Editing a minibinder against ribosomal protein bL21

The target is bL21, a protein of the large ribosomal subunit, from the Microgenomates group.

Target sequence: MKYAVMAISGSQYLVEESKQYTVDRLKAKEGDKLNSNQVLLIVDDKSVKIGQPLVKDAKIEYKVIKHYKGKKLRVFTYKAKSRYRRRIGFRPYLTDIQILKISTATKAKK

Its site consists of largely hydrophobic strands and more polar loops, faced by helices 1 and 3 of an 82-residue minibinder.

Starting binder: SREVEREIMRLMQELGDVFEEIFKDEGEDLERLVRRGERVARRLRRIFRRSGGKYRDYYRLFRILFQIFERPVEEKRAEMNQ

This is the structural model for those sequences.
Amino acid sequence: MKYAVMAISGSQYLVEESKQYTVDRLKAKEGDKLNSNQVLLIVDDKSVKIGQPLVKDAKIEYKVIKHYKGKKLRVFTYKAKSRYRRRIGFRPYLTDIQILKISTATKAKK
Amino acid sequence: SREVEREIMRLMQELGDVFEEIFKDEGEDLERLVRRGERVARRLRRIFRRSGGKYRDYYRLFRILFQIFERPVEEKRAEMNQ
């Protein structure tokens, strides 16, 4: 069983290989394959690696599947006294990604 | 401060080490390991509380670590106590 926590689009996501996740809109194009070294945690079977602040030599490969506006939300304010005003229908901008590979290989380089 | 951040990272590593030890097949006192993990978690929670949200990203990571391991640890404790 292999998990990682990656930082992407200003948030952190718990991810697994081959699974899709919805994140806040990315600037990359649909179909792009990208690598990220913003790995905060890896769990691999019985091994736990905690970033210090990033996990050394860790990499997550992912593919941008699509960009879209999410379902319309009835937005309420986080301030209790103003929850009835200000917020109208709102659609977040989102990106679906697919995790291709979570890698922890250490490459010894001269 | 840099010193506080280093302490957070050290405690997070110790917590990860505790989880690794819990899931080894080697014979070690499971309840002792659980208590050690709880002590480490308590210290981390105290630091986060005193810091007023300054280390929010580490706090989120700390919460996620428990999300991953809480059920597996409970299952192992039930298995070992039979």

All structures and binding effects here are computed from models, not measured. Each round edits the template, the best binder so far.

1. Binder Glu20, in helix 1, touches target Ser47 and Val48 and hydrogen-bonds to the latter's backbone. Would you expect Glu20 to Asp to destabilise the complex? Prediction: Yes, greatly. No reliable binding pose emerges. Asp keeps the charge but is probably too short to reach that backbone.

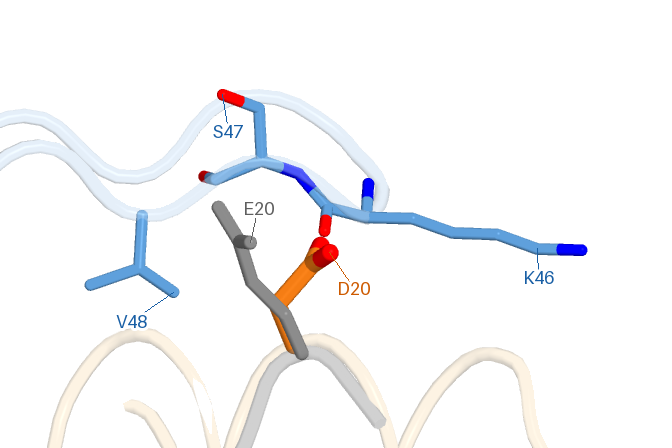
Glu20 to Asp is overlaid on the template's pose, with the old side chain gray, the new one orange and target Lys46, Ser47 and Val48 blue. Throughout, dashed lines are the polar contacts of just the one model drawn; the text follows the consensus of the predictions, so the two can differ.

2. Binder Phe23, in helix 1, grazes target Lys46, while binder Lys54, in a loop, has no lasting contact. Do Phe23 to Leu and Lys54 to Ala belong under stronger binder, weaker binder or no change? Prediction: Stronger binder, and both edits enter the template. Leu23 settles against target Lys46, Ala54 stays free, and binder Gln13 gains a hydrogen bond to target Gln52. Leucine may fit the lysine's hydrocarbon stem better, though either edit could be responsible.

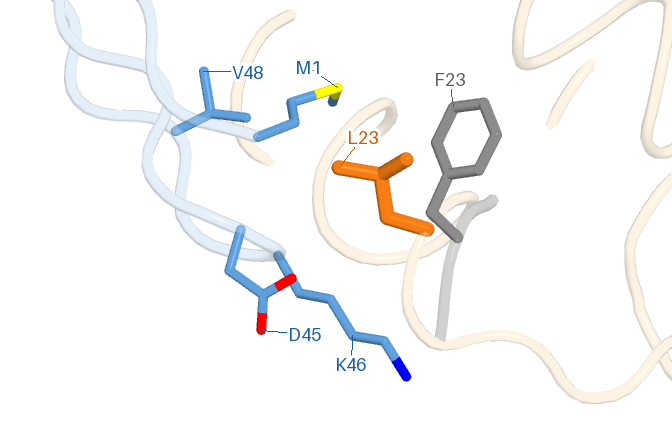
Phe23 to Leu is shown with target Asp45, Lys46 and Val48.

3. Binder Met9, in helix 1, meets target Gln52 through packing and a backbone hydrogen bond; binder Leu61, in helix 3, covers target Val5 and Leu40. Gain, loss or no change from Met9 to Thr with Leu61 to Thr? Prediction: Loss. Thr9 keeps its contact without the bond, and Thr61 only brushes target Leu40 and Leu41. Binder Tyr58 and Leu65 pick up target Pro53 and Leu41 respectively, apparently too little to offset two smaller, more polar side chains.

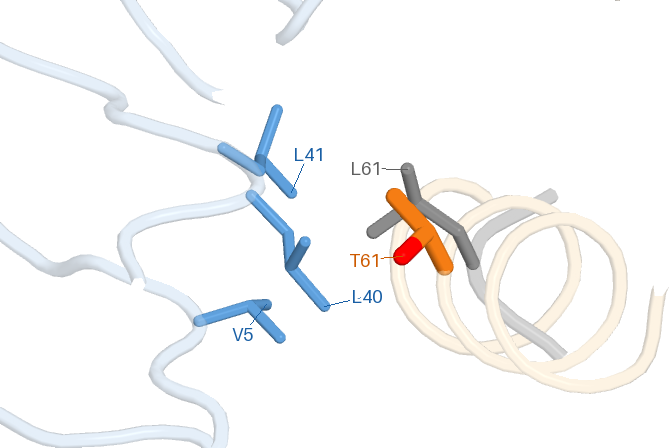
Leu61 to Thr is shown with target Val5, Leu40 and Leu41.

4. Binder Gln13, in helix 1, hydrogen-bonds to target Gln52, and binder Leu61 rests on target Val5 and Leu40. Would Gln13 to Ile with Leu61 to Met make binding weaker or stronger? Prediction: Much weaker, most likely. The variant finds no convincing pose. Isoleucine's side chain cannot hydrogen-bond, and flexible methionine may fit less snugly.

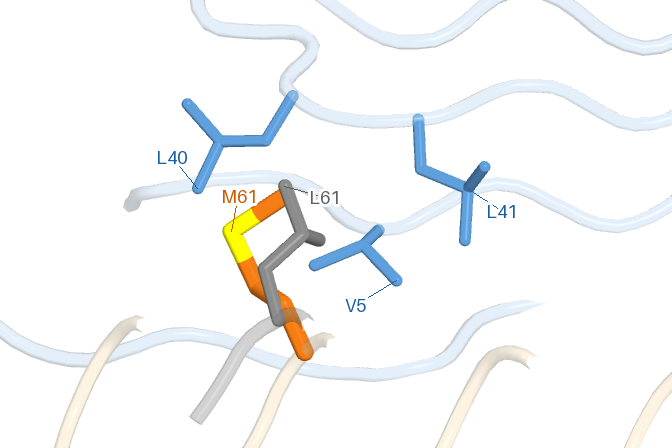
Leu61 to Met appears beside target Val5, Leu40 and Leu41.

5. Binder Gly16, in helix 1, skims target Val48 and Ile50; binder Ile64, in helix 3, contacts target Val5 and Leu14. With Gly16 to Asn and Ile64 to Phe, would binding get stronger? Prediction: No, it would weaken sharply. The binder cannot be placed reliably. Both edits add bulk, so either may crowd the strands.

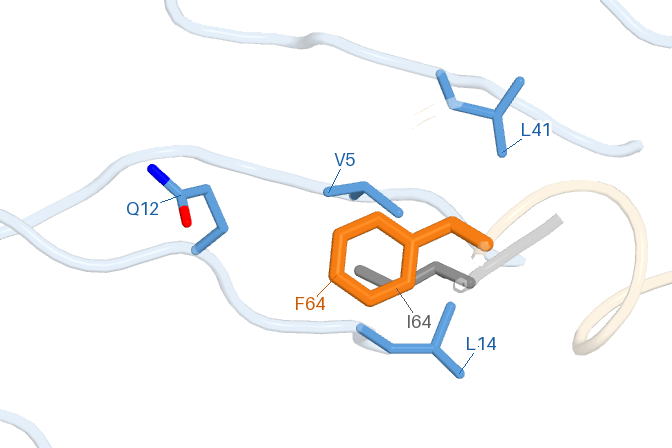
Ile64 to Phe is shown with target Val5, Gln12, Leu14 and Leu41.

6. Binder Ile68, in helix 3, lies against target Tyr3, Leu14 and Val43. Is Ile68 to Leu worth synthesizing for tighter binding? Prediction: Yes, likely worth it, and the template adopts it. Leu68 keeps target Tyr3 and Leu14 but leaves Val43. Binder Leu65 gains target Leu41, while binder Ile64 loses target Leu14. Leucine's different branching may let the helix sit more comfortably.

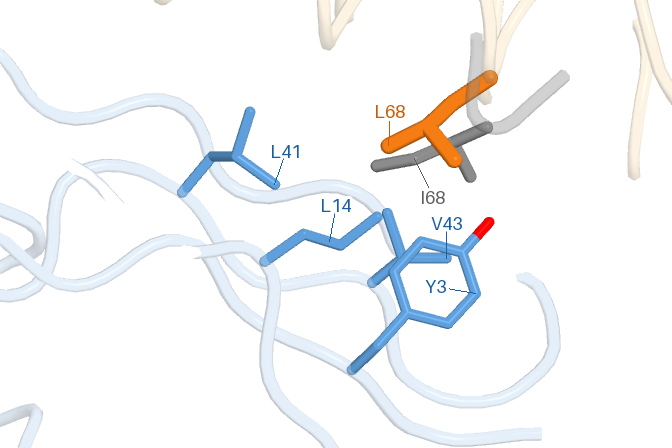
Ile68 to Leu appears among target Tyr3, Leu14, Leu41 and Val43.

7. Binder Gln13 hydrogen-bonds to Gln52 in a target loop. Would you expect Gln13 to Ile alone to destabilise the complex? Prediction: Yes, severely. Ile13 still touches target Gln52, but the bond is gone, suggesting that nonpolar contact cannot replace the pairing of two amides.

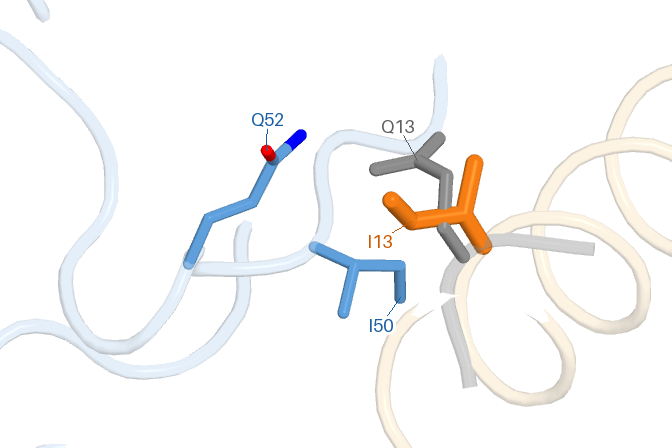
Gln13 to Ile is shown with target Ile50 and Gln52.

8. Binder Lys24, in helix 1, lies against target Lys46. Where does Lys24 to Ile fall: stronger binder, weaker binder or no change? Prediction: A much weaker binder. Ile24 touches the same residue, so the contacts do not explain the drop.

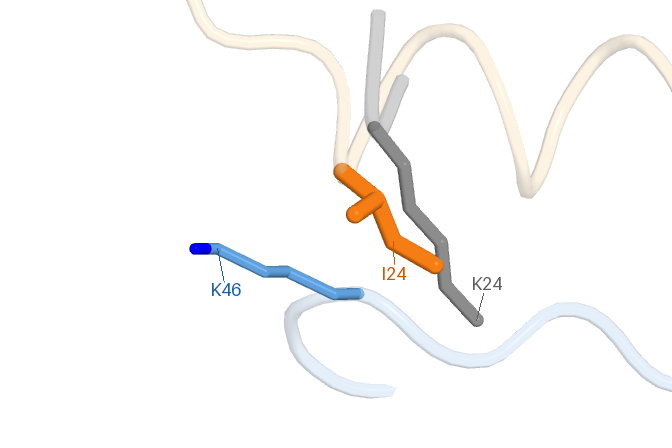
Lys24 to Ile appears beside target Lys46.

9. Binder Arg60, in helix 3, just reaches target Gln12. Gain, loss or no change from Arg60 to Gln? Prediction: Essentially no change, so the template keeps Arg60. Gln60 makes fuller contact with target Gln12, which seems to add little.

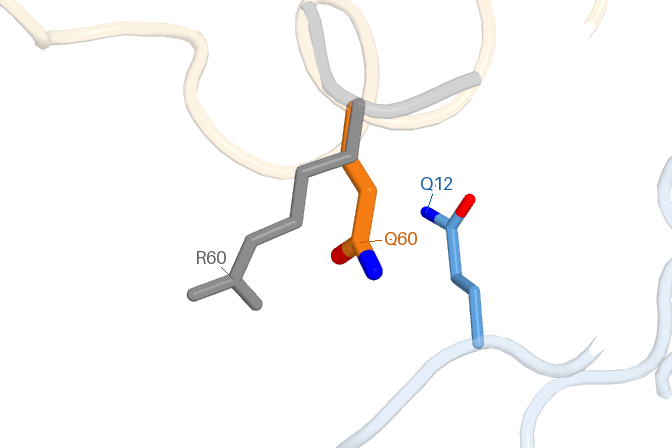
Arg60 to Gln is shown with target Gln12.

10. Binder Phe19, in helix 1, spans target Val43 and Val48. Is Phe19 to Ile worth making for tighter binding? Prediction: No, it probably binds far worse. Ile19 retains only target Val48. The aromatic ring likely supplies the reach to cover both valines.

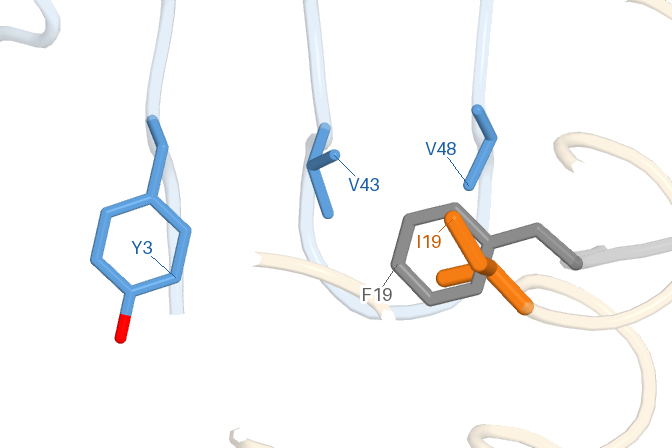
Phe19 to Ile appears with target Tyr3, Val43 and Val48.

11. In helix 1, binder Met12 lightly touches target Ile50, and binder Lys24 meets target Lys46. Would Met12 to Tyr with Lys24 to Val make binding weaker or stronger? Prediction: Far weaker, most likely. No dependable pose results. The rigid ring may not fit, or valine, beta-branched like the isoleucine of round 8, may suit the helix poorly.

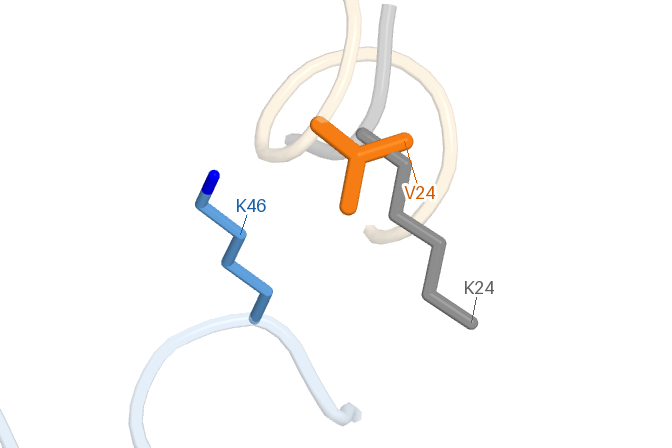
Lys24 to Val is shown beside target Lys46.

12. Binder Leu65, in helix 3, nestles against target Leu41 and Ile50. If the binder carried Leu65 to Trp, would binding get stronger? Prediction: No, it would weaken greatly. The pose becomes uncertain, probably because tryptophan is too large for this hydrophobic space.

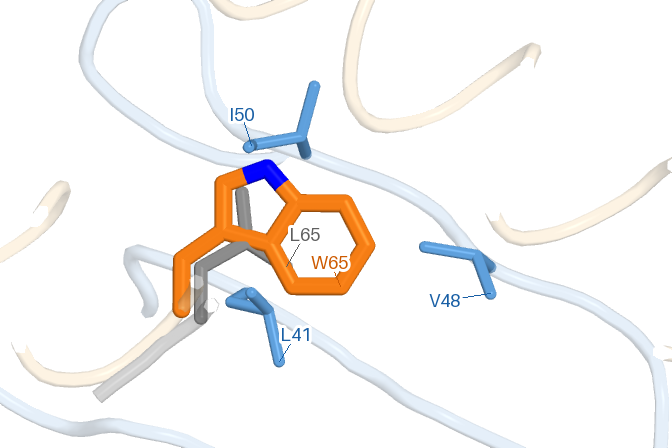
Leu65 to Trp appears among target Leu41, Val48 and Ile50.

13. Binder Gly16 hardly reaches target Val48 and Ile50, and binder Pro72, in helix 3, has no persistent contact. Would you expect Gly16 to Ala with Pro72 to Ala to destabilise the complex? Prediction: No, it is likely stabilised, and both edits join the template. Binder Ala16, Gln13 and Leu61 now press on target Ile50, while Ala72 stays free. Binder Leu65 loses target Ile50, and binder Leu61 loses target Leu41. The methyl at 16 may fill a gap, and both alanines should favor a helix, so neither earns sole credit.

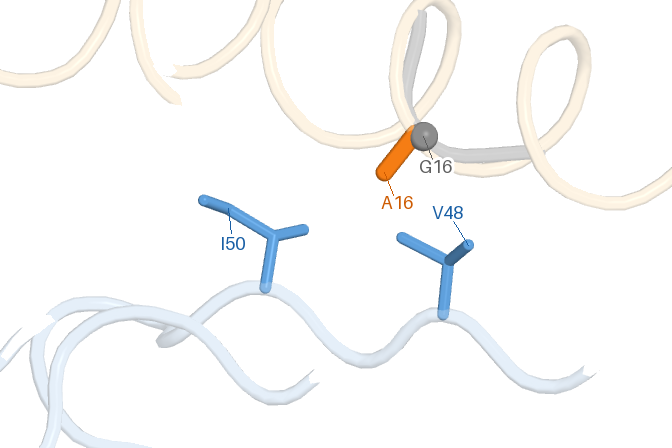
Gly16 to Ala is shown with target Val48 and Ile50.

14. Binder Gln13 touches target Ile50 and hydrogen-bonds to target Gln52; binder Lys24 contacts target Lys46. Do Gln13 to Met and Lys24 to Ile give a stronger binder, a weaker binder or no change? Prediction: A far weaker binder. Met13 meets target Gln52 without bonding, Ile24 only grazes target Lys46, and binder Met9 loses its backbone hydrogen bond to target Gln52. Rounds 7 and 8 suggest that both edits could contribute.

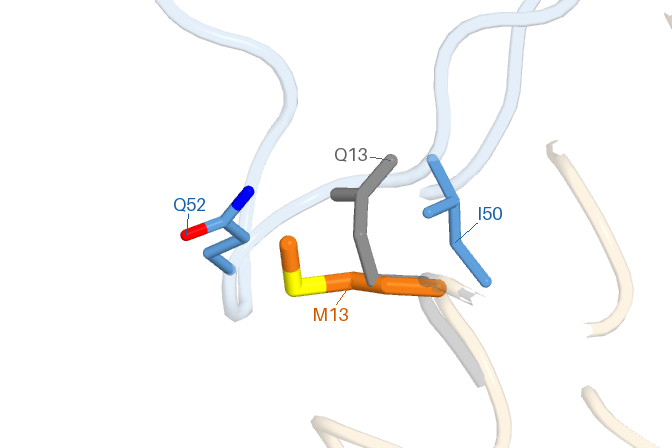
Gln13 to Met appears beside target Ile50 and Gln52.

15. Binder Arg60 brushes target Gly10 and Gln12. Gain, loss or no change from Arg60 to Leu? Prediction: No real change, and Arg60 stays. Leu60 only skims target Gln12. With charged, polar and nonpolar residues faring alike, this position appears peripheral.

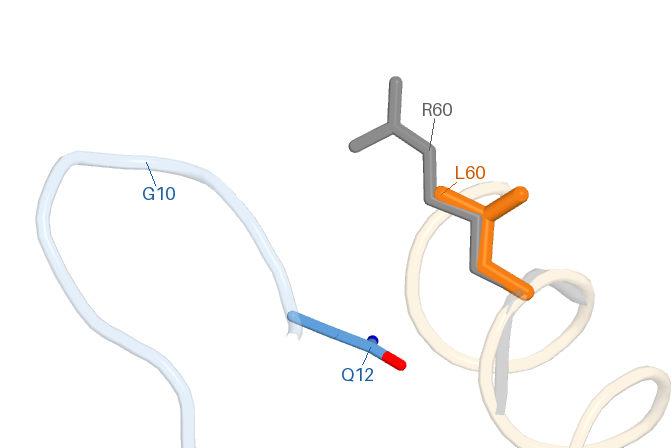
Arg60 to Leu is shown with target Gly10 and Gln12.

16. Binder Glu20 contacts target Ser47 and bonds to the target's Val48 backbone. Binder Leu61 covers target Val5, Leu40 and Ile50, with a backbone hydrogen bond to target Gln12. Is Glu20 to Ala with Leu61 to Glu worth synthesizing for tighter binding? Prediction: No, it probably binds much worse. No trustworthy pose remains. One edit removes a hydrogen-bonding group and the other puts charge against a hydrophobic patch; either might suffice.

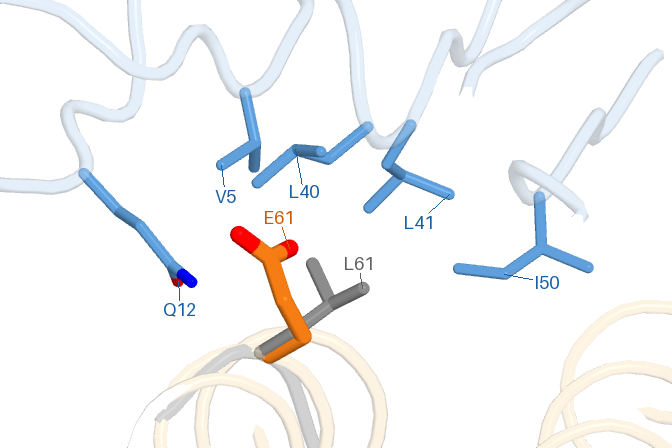
Leu61 to Glu is overlaid on the template's pose near target Val5, Gln12, Leu40, Leu41 and Ile50.

17. Binder Glu20 lies along target Ser47 and Val48, bonded to that strand's backbone. Would Glu20 to His make binding weaker or stronger? Prediction: Much weaker, most likely. The binder's placement is unresolved. Histidine's ring probably cannot reproduce the reach and bonding geometry of glutamate.

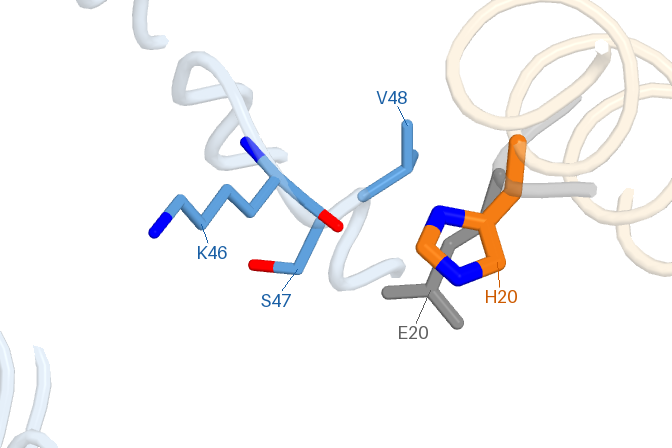
Glu20 to His appears with target Lys46, Ser47 and Val48.

18. Binder Glu20 holds target Ser47 and Val48, and binder Leu23 leans on target Lys46. With Glu20 to Tyr and Leu23 to Ser, would binding get stronger? Prediction: No, it would weaken sharply. No clear pose emerges. Losing the carboxylate is a plausible cause, and small, polar serine may also give up packing.

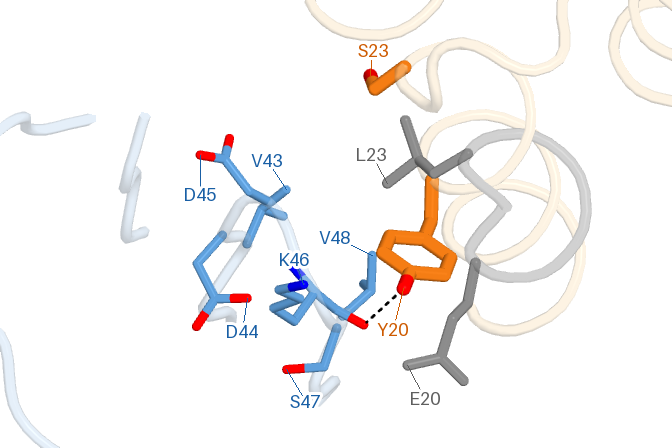
Glu20 to Tyr and Leu23 to Ser are shown with target Val43 through Val48.

The best design is the template from round 13, which is predicted to bind far better than the start. It carries Gly16 to Ala, Phe23 to Leu, Lys54 to Ala, Ile68 to Leu and Pro72 to Ala, and its interface is modelled with confidence.

Final binder: SREVEREIMRLMQELADVFEEILKDEGEDLERLVRRGERVARRLRRIFRRSGGAYRDYYRLFRILFQLFERAVEEKRAEMNQ

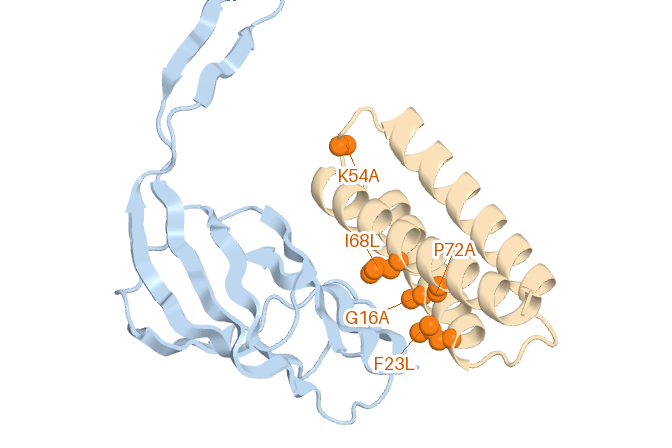
The final complex shows the target in pale blue and the binder in pale orange, with side chains changed from the start as orange spheres.

What does this target want from a binder? The predictions favor a closely fitted hydrophobic face over its strands. On binder helix 3, that means medium-sized aliphatic side chains: Leu61, Ile64, Leu65 and Leu68. On helix 1, it means the ring of Phe19 across target Val43 and Val48, with Met12 and a small Ala16 against target Ile50. Two polar anchors appear to secure this face: binder Glu20 to the backbone of target Val48, and binder Gln13 to target Gln52, which binder Met9 also contacts. Binder Leu23 and Lys24 meet target Lys46, although Leu23, like Ala16, is supported only as part of a paired edit.

The predictions disfavor replacing Glu20, even with Asp, making position 13 nonpolar, trading the ring at 19 for isoleucine, or placing a beta-branched residue at 24 or tryptophan at 65. Paired edits also suggest caution with polar residues at 61 and added bulk at 12, 16 or 64. Position 60 tolerates both substitutions tried, with no expected gain.